Biochemist: What is the target, and where does the binder sit?

Structural biologist: It is a putative SegE-like endonuclease from Enterobacterales, a GIY-YIG domain protein. The site pairs an acidic helical patch with neighbouring loops. Every structure and change in binding here is predicted, not measured.

Biochemist: The target sequence is: MIWNIFYPDEFSIDDVYENAAFVYMIQFTNTNEYYFGVKQVYKALKDVSKLTQQTRESNWLEYISSSKSVKERIQAGEPFRKTILWMFPTLQQASNLETALISIFGTHPLNINQAIMTKQRLKKDNGYQFSVLQRIMGDLS

The starting design, a 90-residue minibinder, is: ESHYRRYIKKLLKEAKGVGSERLINLLVKIRAALPEDKAKKLDELIKKYAKGEISFEDFDKQVAKVIGDNANLMKLLFMVRRIIEEREKQ

The two are predicted to dock like this:
Amino acid sequence: MIWNIFYPDEFSIDDVYENAAFVYMIQFTNTNEYYFGVKQVYKALKDVSKLTQQTRESNWLEYISSSKSVKERIQAGEPFRKTILWMFPTLQQASNLETALISIFGTHPLNINQAIMTKQRLKKDNGYQFSVLQRIMGDLS
Amino acid sequence: ESHYRRYIKKLLKEAKGVGSERLINLLVKIRAALPEDKAKKLDELIKKYAKGEISFEDFDKQVAKVIGDNANLMKLLFMVRRIIEEREKQ
Repeated sequence: MIWNIFYPDEFSIDDVYENAAFVYMIQFTNTNEYYFGVKQVYKALKDVSKLTQQTRESNWLEYISSSKSVKERIQAGEPFRKTILWMFPTLQQASNLETALISIFGTHPLNINQAIMTKQRLKKDNGYQFSVLQRIMGDLS
Repeated sequence: ESHYRRYIKKLLKEAKGVGSERLINLLVKIRAALPEDKAKKLDELIKKYAKGEISFEDFDKQVAKVIGDNANLMKLLFMVRRIIEEREKQ
């Protein structure tokens, strides 16, 4: 399955390598159910500025989800789309956006996220993550 | 457009038949960020790869050694790897 890019004017697929992690959405096209997640681009790398020769690429190309129920449905052949929503140079930034999206959308009848489980500190970035959240929230609503 | 970019474009097109613009741009970016002695090593590696004298696996290993632990350049090398792996599946 190929990753779709939600904002193709902002990113190409290769831009993941300039980042440590991305926020994604899984949509089951038969039921319109949807799931938000985060995926690291590089194994055990939380900040892309710390890339070295020893760093290895993660399985992000083939990745589906950490959710057991989502993985089982996809493995059973349910039709789905997987879409990159936004990319970040740190895992913390991606995790913060994921948490915000689940908080906003997680009780919607078609959302299938089951929990919000983060202990992230909030770092100021002059409103960048806030503007990204506002854009995605508007475009998904 | 730099003279080096045109040189690499011509070299890859003549030897491999097709050099994608994305691949050429990435190699130019990597070279531009290297000190001259390492940039010359990169030039030789590109030439050997384009002529088929070394495999992509050997090219990749040697370019990684030239780059070292430079995070900005290593992310560009990951992009190069993906482009070449996609083309080899065709």

How do they meet?

Structural biologist: Mainly through the binder's fifth helix. Its A71 and M74 lie against the target loop around L51, while K75, F78, M79 and R82 reach the target's D14, Y17 and E18. Binder R22, from helix 2, also pairs with D14.

Biochemist: Before I order M to K at position 79, does it hurt binding?

Structural biologist: No, it is predicted to help greatly. In helix 5, methionine rests against the target's Y17 and E18. Lysine keeps both contacts, reaches D14 and forms a salt bridge with E18. A long chain with a positive tip seems well suited to this acidic patch. This mutant becomes the running best.

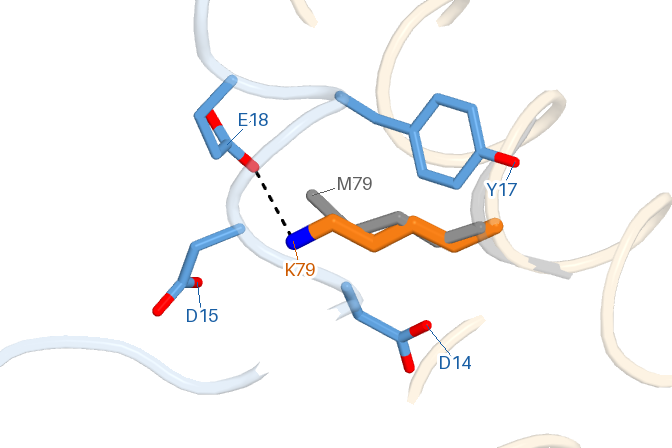
M to K at position 79 beside target D14, D15, Y17 and E18, with the old side chain gray, the new one orange and target residues blue. In every panel, a dashed line is a polar contact in that particular model; some don't hold up in repeat predictions, and the text doesn't count them.

Biochemist: How does R to Y at position 82 alter the interaction?

Structural biologist: The predicted interaction is enhanced. Arginine, a turn further along, touches target Y17 and bridges to D14. Tyrosine gives up that bridge but nestles among I13, D14, Y17 and L61, while binder K79 takes over pairing with D14. The ring probably covers this partly hydrophobic surface better. It joins the running best.

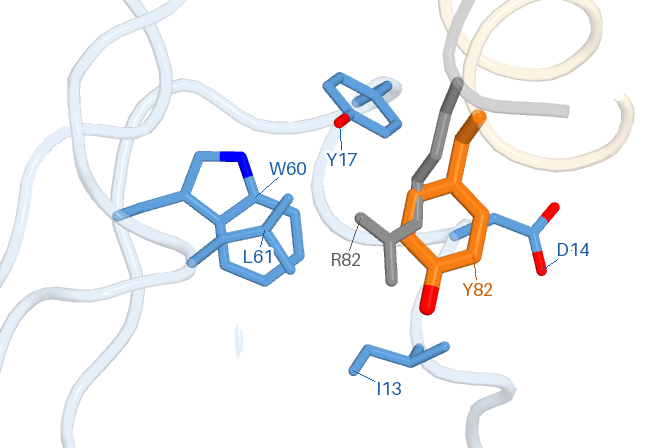
R to Y at position 82, with target I13, D14, Y17, W60 and L61.

Biochemist: Would A to Q at position 71 bind less well than the running best?

Structural biologist: Yes, less well in the prediction, so alanine stays. Glutamine trades alanine's contacts with target S49 and L51 for a hydrogen bond to the S49 backbone. Binder D69 also loses its bond to target Q53, and K79 its bridge to D14. Here the new bond may not repay those losses.

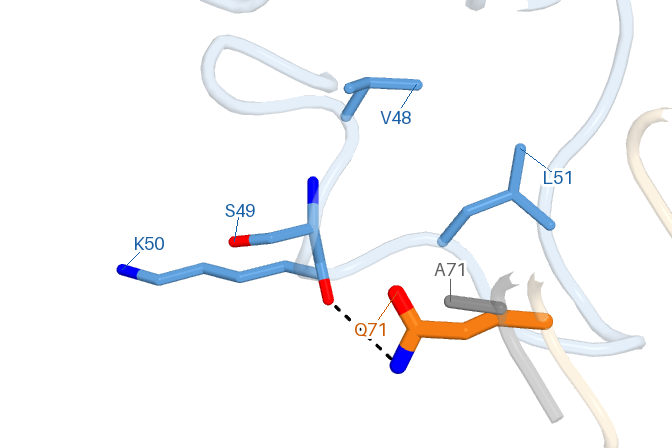
A to Q at position 71, with target V48, S49, K50 and L51.

Biochemist: A to H at position 64: good idea or bad?

Structural biologist: Neither; predicted binding holds steady. This helix 4 residue bonds to target Q53 through its backbone. Histidine adds a hydrogen bond and side-chain contact there, but binder K75 and F78 lose touch with target V48 and L51, respectively. The changes may cancel, and the running best stands.

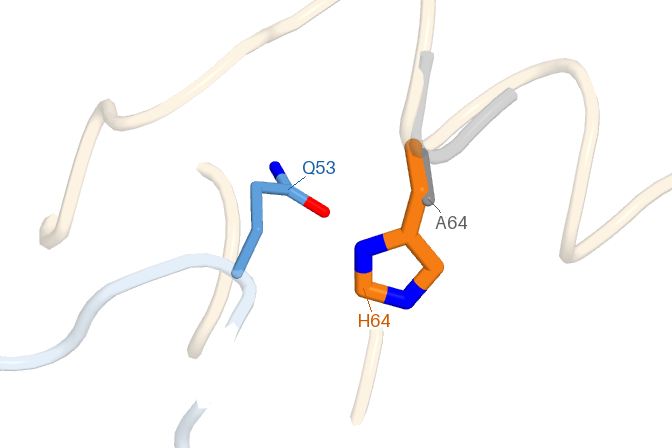
A to H at position 64, with target Q53.

Biochemist: Does A to P at position 64 retain, exceed or fall short of the running best's binding?

Structural biologist: It is predicted to retain it. Proline preserves the backbone bond and leans against target Q53. With alanine, histidine and proline faring alike, the side chain seems to matter little. We keep alanine.

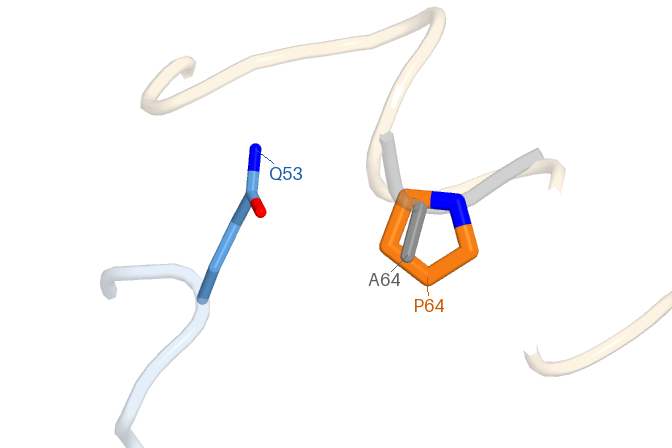
A to P at position 64, with target Q53.

Biochemist: Sort K to E at position 79: stronger binder, weaker or no change?

Structural biologist: A much weaker binder, by prediction, with no reliable placement on the target. In the running best, lysine pairs with target D14, D15 and E18. Glutamate would bring a negative charge among those carboxylates, so repulsion is the likely cause. Lysine stays.

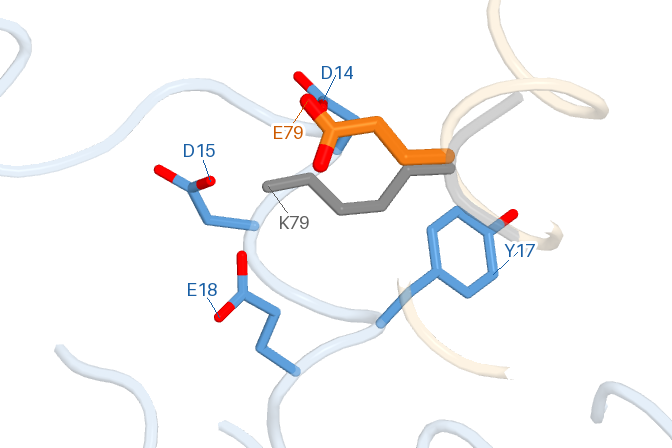
K to E at position 79, laid onto the earlier design's pose, with target D14, D15, Y17 and E18.

Biochemist: If I order D to Y at position 69, does binding suffer?

Structural biologist: Yes, the predicted loss is large, and the replacement is dropped. This loop aspartate hydrogen-bonds to the backbone of target Q53. Tyrosine only grazes T52, and binder K79 loses its bridge to D14. The ring may be awkward here, though those contacts hardly explain so steep a fall.

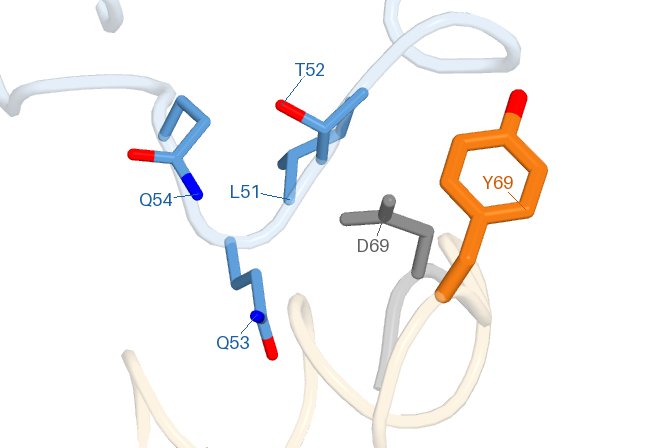
D to Y at position 69, with target L51, T52, Q53 and Q54.

Biochemist: What does F to W at position 78 do to the interaction?

Structural biologist: It is sharply diminished in the model. Phenylalanine, in helix 5, sits among the target's Y17, Y42 and L51. With tryptophan the binder shifts position, and the new ring finds no lasting contact. I infer that the space fits phenylalanine but not a larger ring, so F78 remains.

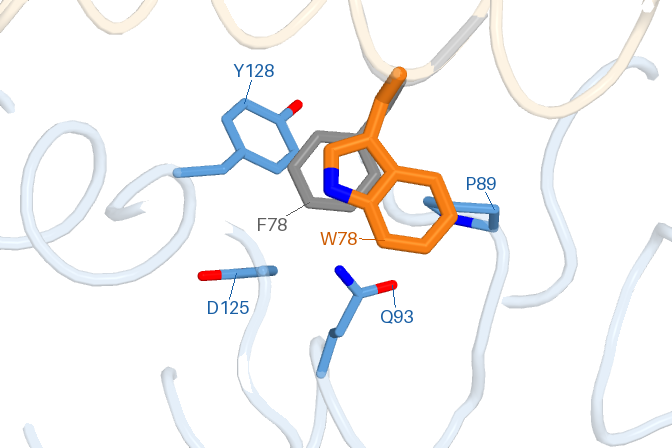
F to W at position 78, with the old binder laid onto the new pose and target P89, Q93, D125 and Y128 drawn.

Biochemist: Would a mutant with L to H at position 26, A to Q at position 71 and I to Q at position 83 bind less well?

Structural biologist: No, it is expected to bind better, and becomes the running best. L26, in helix 2, has no regular target contact, and I83, in helix 5, only brushes target D14. Both replacements hydrogen-bond to D14. Q71 now bonds to the backbones of target S49 and L51, and binder Y82 reaches W60, although D69's bond to Q53 goes. Surrounding D14 with donors plausibly helps, but no single replacement can take the credit, and Q71 alone is unfavorable.

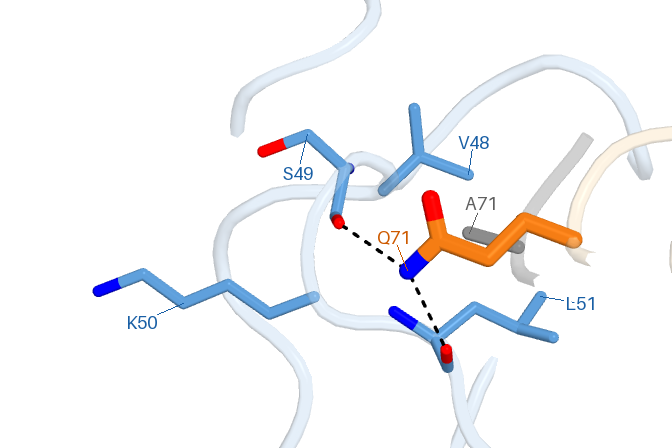
A to Q at position 71, with target V48, S49, K50 and L51.

Biochemist: G to S at position 68, good or bad for binding?

Structural biologist: Neither, as computed. Both residues bond to target Q53 through the backbone of this binder loop, and serine's hydroxyl adds no contact. Glycine stays.

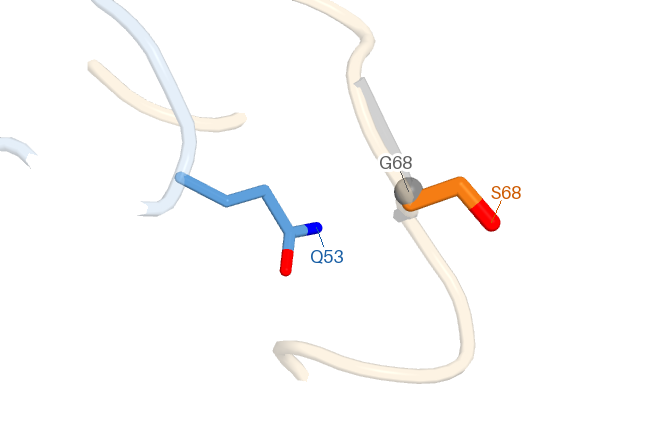
G to S at position 68, with target Q53.

Biochemist: Take R to Y at position 22, D to E at position 69 and F to R at position 78. Do they retain, exceed or fall short of the running best?

Structural biologist: They fall far short in predicted binding, and no convincing complex emerges. R22 ordinarily bonds to target S12 and pairs with D14 and D15, F78 contacts Y17, Y42 and E57, and D69 just skims Q53. Losing both a positive charge and the phenyl ring could explain it, but the effects cannot be separated. None is kept.

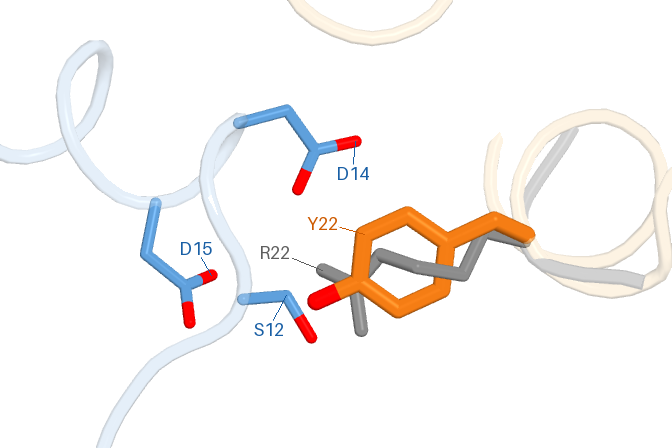
R to Y at position 22, laid onto the earlier design's pose, with target S12, D14 and D15.

Biochemist: Stronger, weaker or no change for Q to E at position 62, A to H at position 64 and D to H at position 69?

Structural biologist: No real change is predicted. Position 62, in helix 4, has no persistent target contact either way. H64 loses alanine's backbone bond to target Q53, while H69 lies closer against Q53 than aspartate does. This edge seems fairly tolerant, and the running best is unchanged.

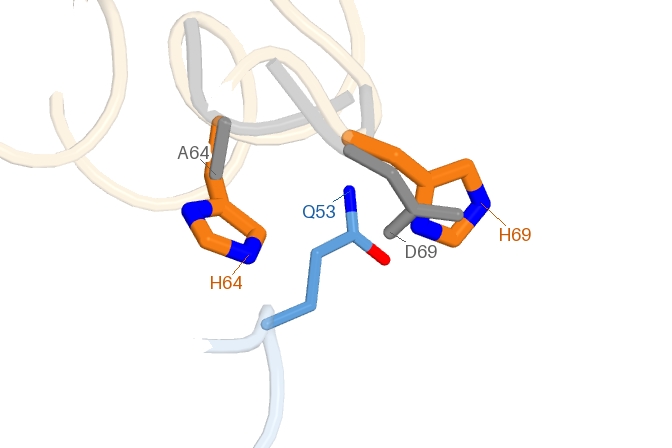
A to H at position 64 and D to H at position 69, with target Q53.

Biochemist: Before Y to W at position 82 goes on the order sheet, does it hurt?

Structural biologist: Yes, predicted binding suffers. Tryptophan keeps tyrosine's contacts with target I13, D14, Y17 and W60 but misses L61. The larger ring presumably matches this surface less closely, so tyrosine stays.

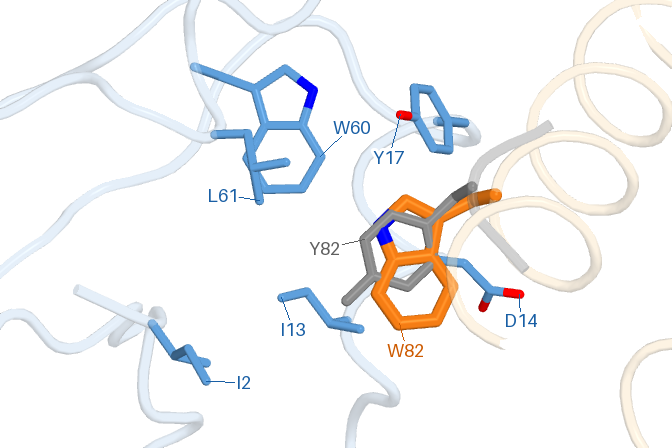
Y to W at position 82, with target I2, I13, D14, Y17, W60 and L61.

Biochemist: State the effect of R to D at position 22, F to E at position 78 and K to Q at position 79.

Structural biologist: The modelled interaction is greatly diminished, with no trustworthy binding arrangement. The mutant removes the positive charges that pair with target D14, D15 and E18, takes the ring away from Y17 and Y42, and adds acids near an acidic surface. Any of these could contribute, and all three replacements are discarded.

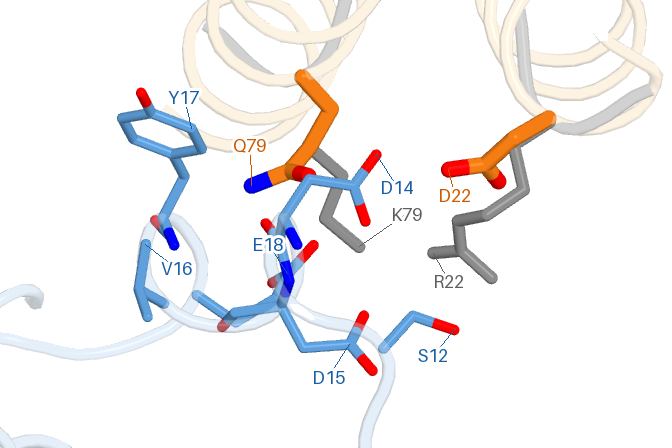
R to D at position 22 and K to Q at position 79, laid onto the earlier design's pose, with target S12, D14, D15, V16, Y17 and E18.

Biochemist: Would H to R at position 26 bind less well than the running best?

Structural biologist: Yes, far less well by prediction. Arginine turns histidine's hydrogen bond with target D14 into a salt bridge, and binder K75 gains one with E18. However, binder R22 loses its bridge to D15 and some contact with S12, and A64 its bond to Q53. Perhaps the longer side chain crowds R22. Histidine stays.

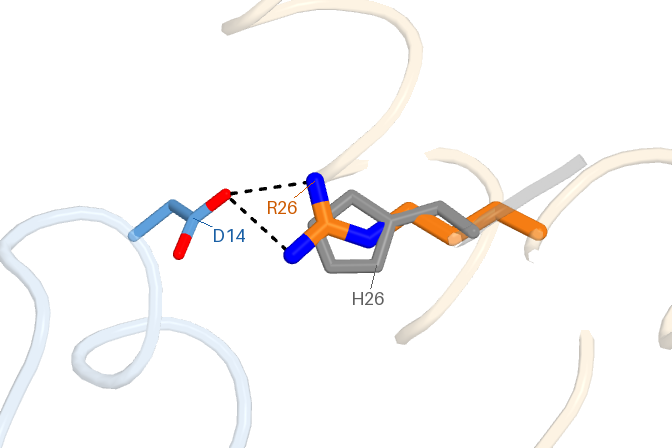
H to R at position 26, with target D14.

Biochemist: Q to Y at position 71, K to A at position 79 and Y to H at position 82: good idea or bad?

Structural biologist: Predicted affinity drops steeply, so none goes forward. Y71 lies against target S49 and L51 without glutamine's backbone bonds. A79 cannot make lysine's salt bridges, and H82 keeps only Y17 and L61 of tyrosine's partners. Binder R22 also lets go of S12 and D15. The weakened hold on the acidic helix is a likely cause, though no replacement is isolated.

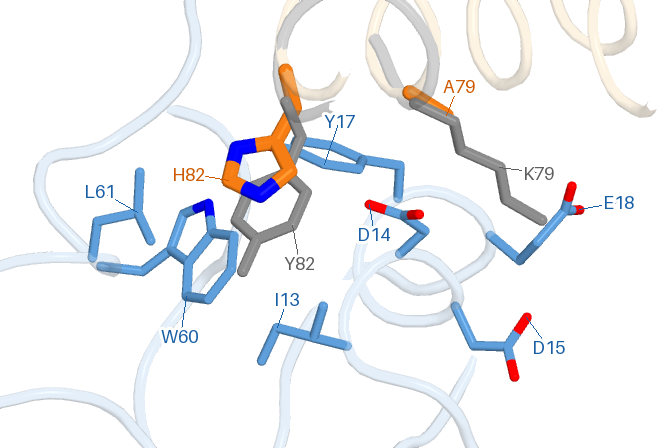
Y to H at position 82 and K to A at position 79, with target I13, D14, D15, Y17, E18, W60 and L61.

Biochemist: Do F to M at position 78, K to R at position 79 and E to V at position 86 retain, exceed or fall short of the running best's binding?

Structural biologist: They are predicted to fall far short, without a dependable docked position. Methionine removes the ring beside target Y17 and Y42, arginine keeps the charge facing D15 and E18 but changes its shape, and E86, in helix 5, has no regular contact to lose. The missing ring is a reasonable suspect, but the cause is unresolved. The running best stands.

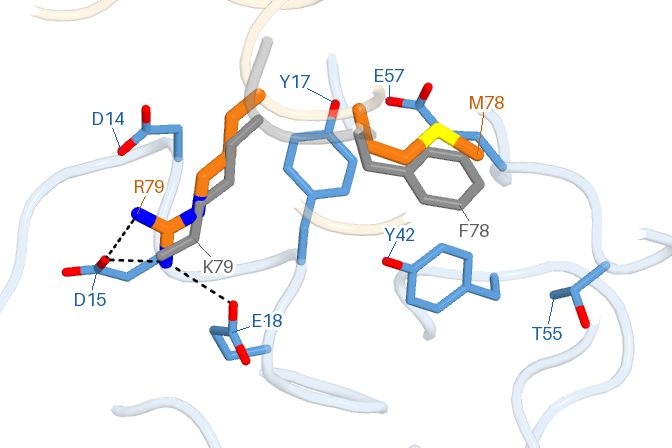
K to R at position 79 and F to M at position 78, with target D14, D15, Y17, E18, Y42, T55 and E57.

Biochemist: Which design is best overall?

Structural biologist: The one carrying H26, Q71, K79, Y82 and Q83. It has a confidently modelled interface and is predicted to bind far better than the start.

Its sequence is: ESHYRRYIKKLLKEAKGVGSERLINHLVKIRAALPEDKAKKLDELIKKYAKGEISFEDFDKQVAKVIGDNQNLMKLLFKVRYQIEEREKQ

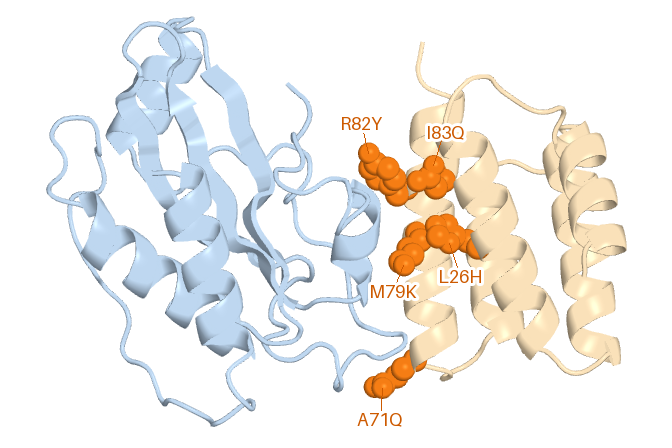
The final complex, with the target pale blue, the binder pale orange and side chains that differ from the start as orange spheres.

Biochemist: So what does this target want from a binder?

Structural biologist: The predictions favor positive and hydrogen-bonding groups facing the target's D14, D15 and E18. Binder K79 is best supported, alongside R22, with H26 and Q83 backed only as part of a combination with Q71. They also favor fitted aromatic rings beside target Y17: phenylalanine at binder position 78 and tyrosine at 82. At the target loop around L51, binder M74 provides nonpolar contact and Q71 backbone hydrogen bonds, while positions 64 and 68 tolerate the replacements tried.

They disfavor an acid at binder position 79, tryptophan at 78 or 82, tyrosine at 69 and arginine at 26. Even beside this acidic patch, an extra salt bridge is not enough if neighbouring contacts are lost.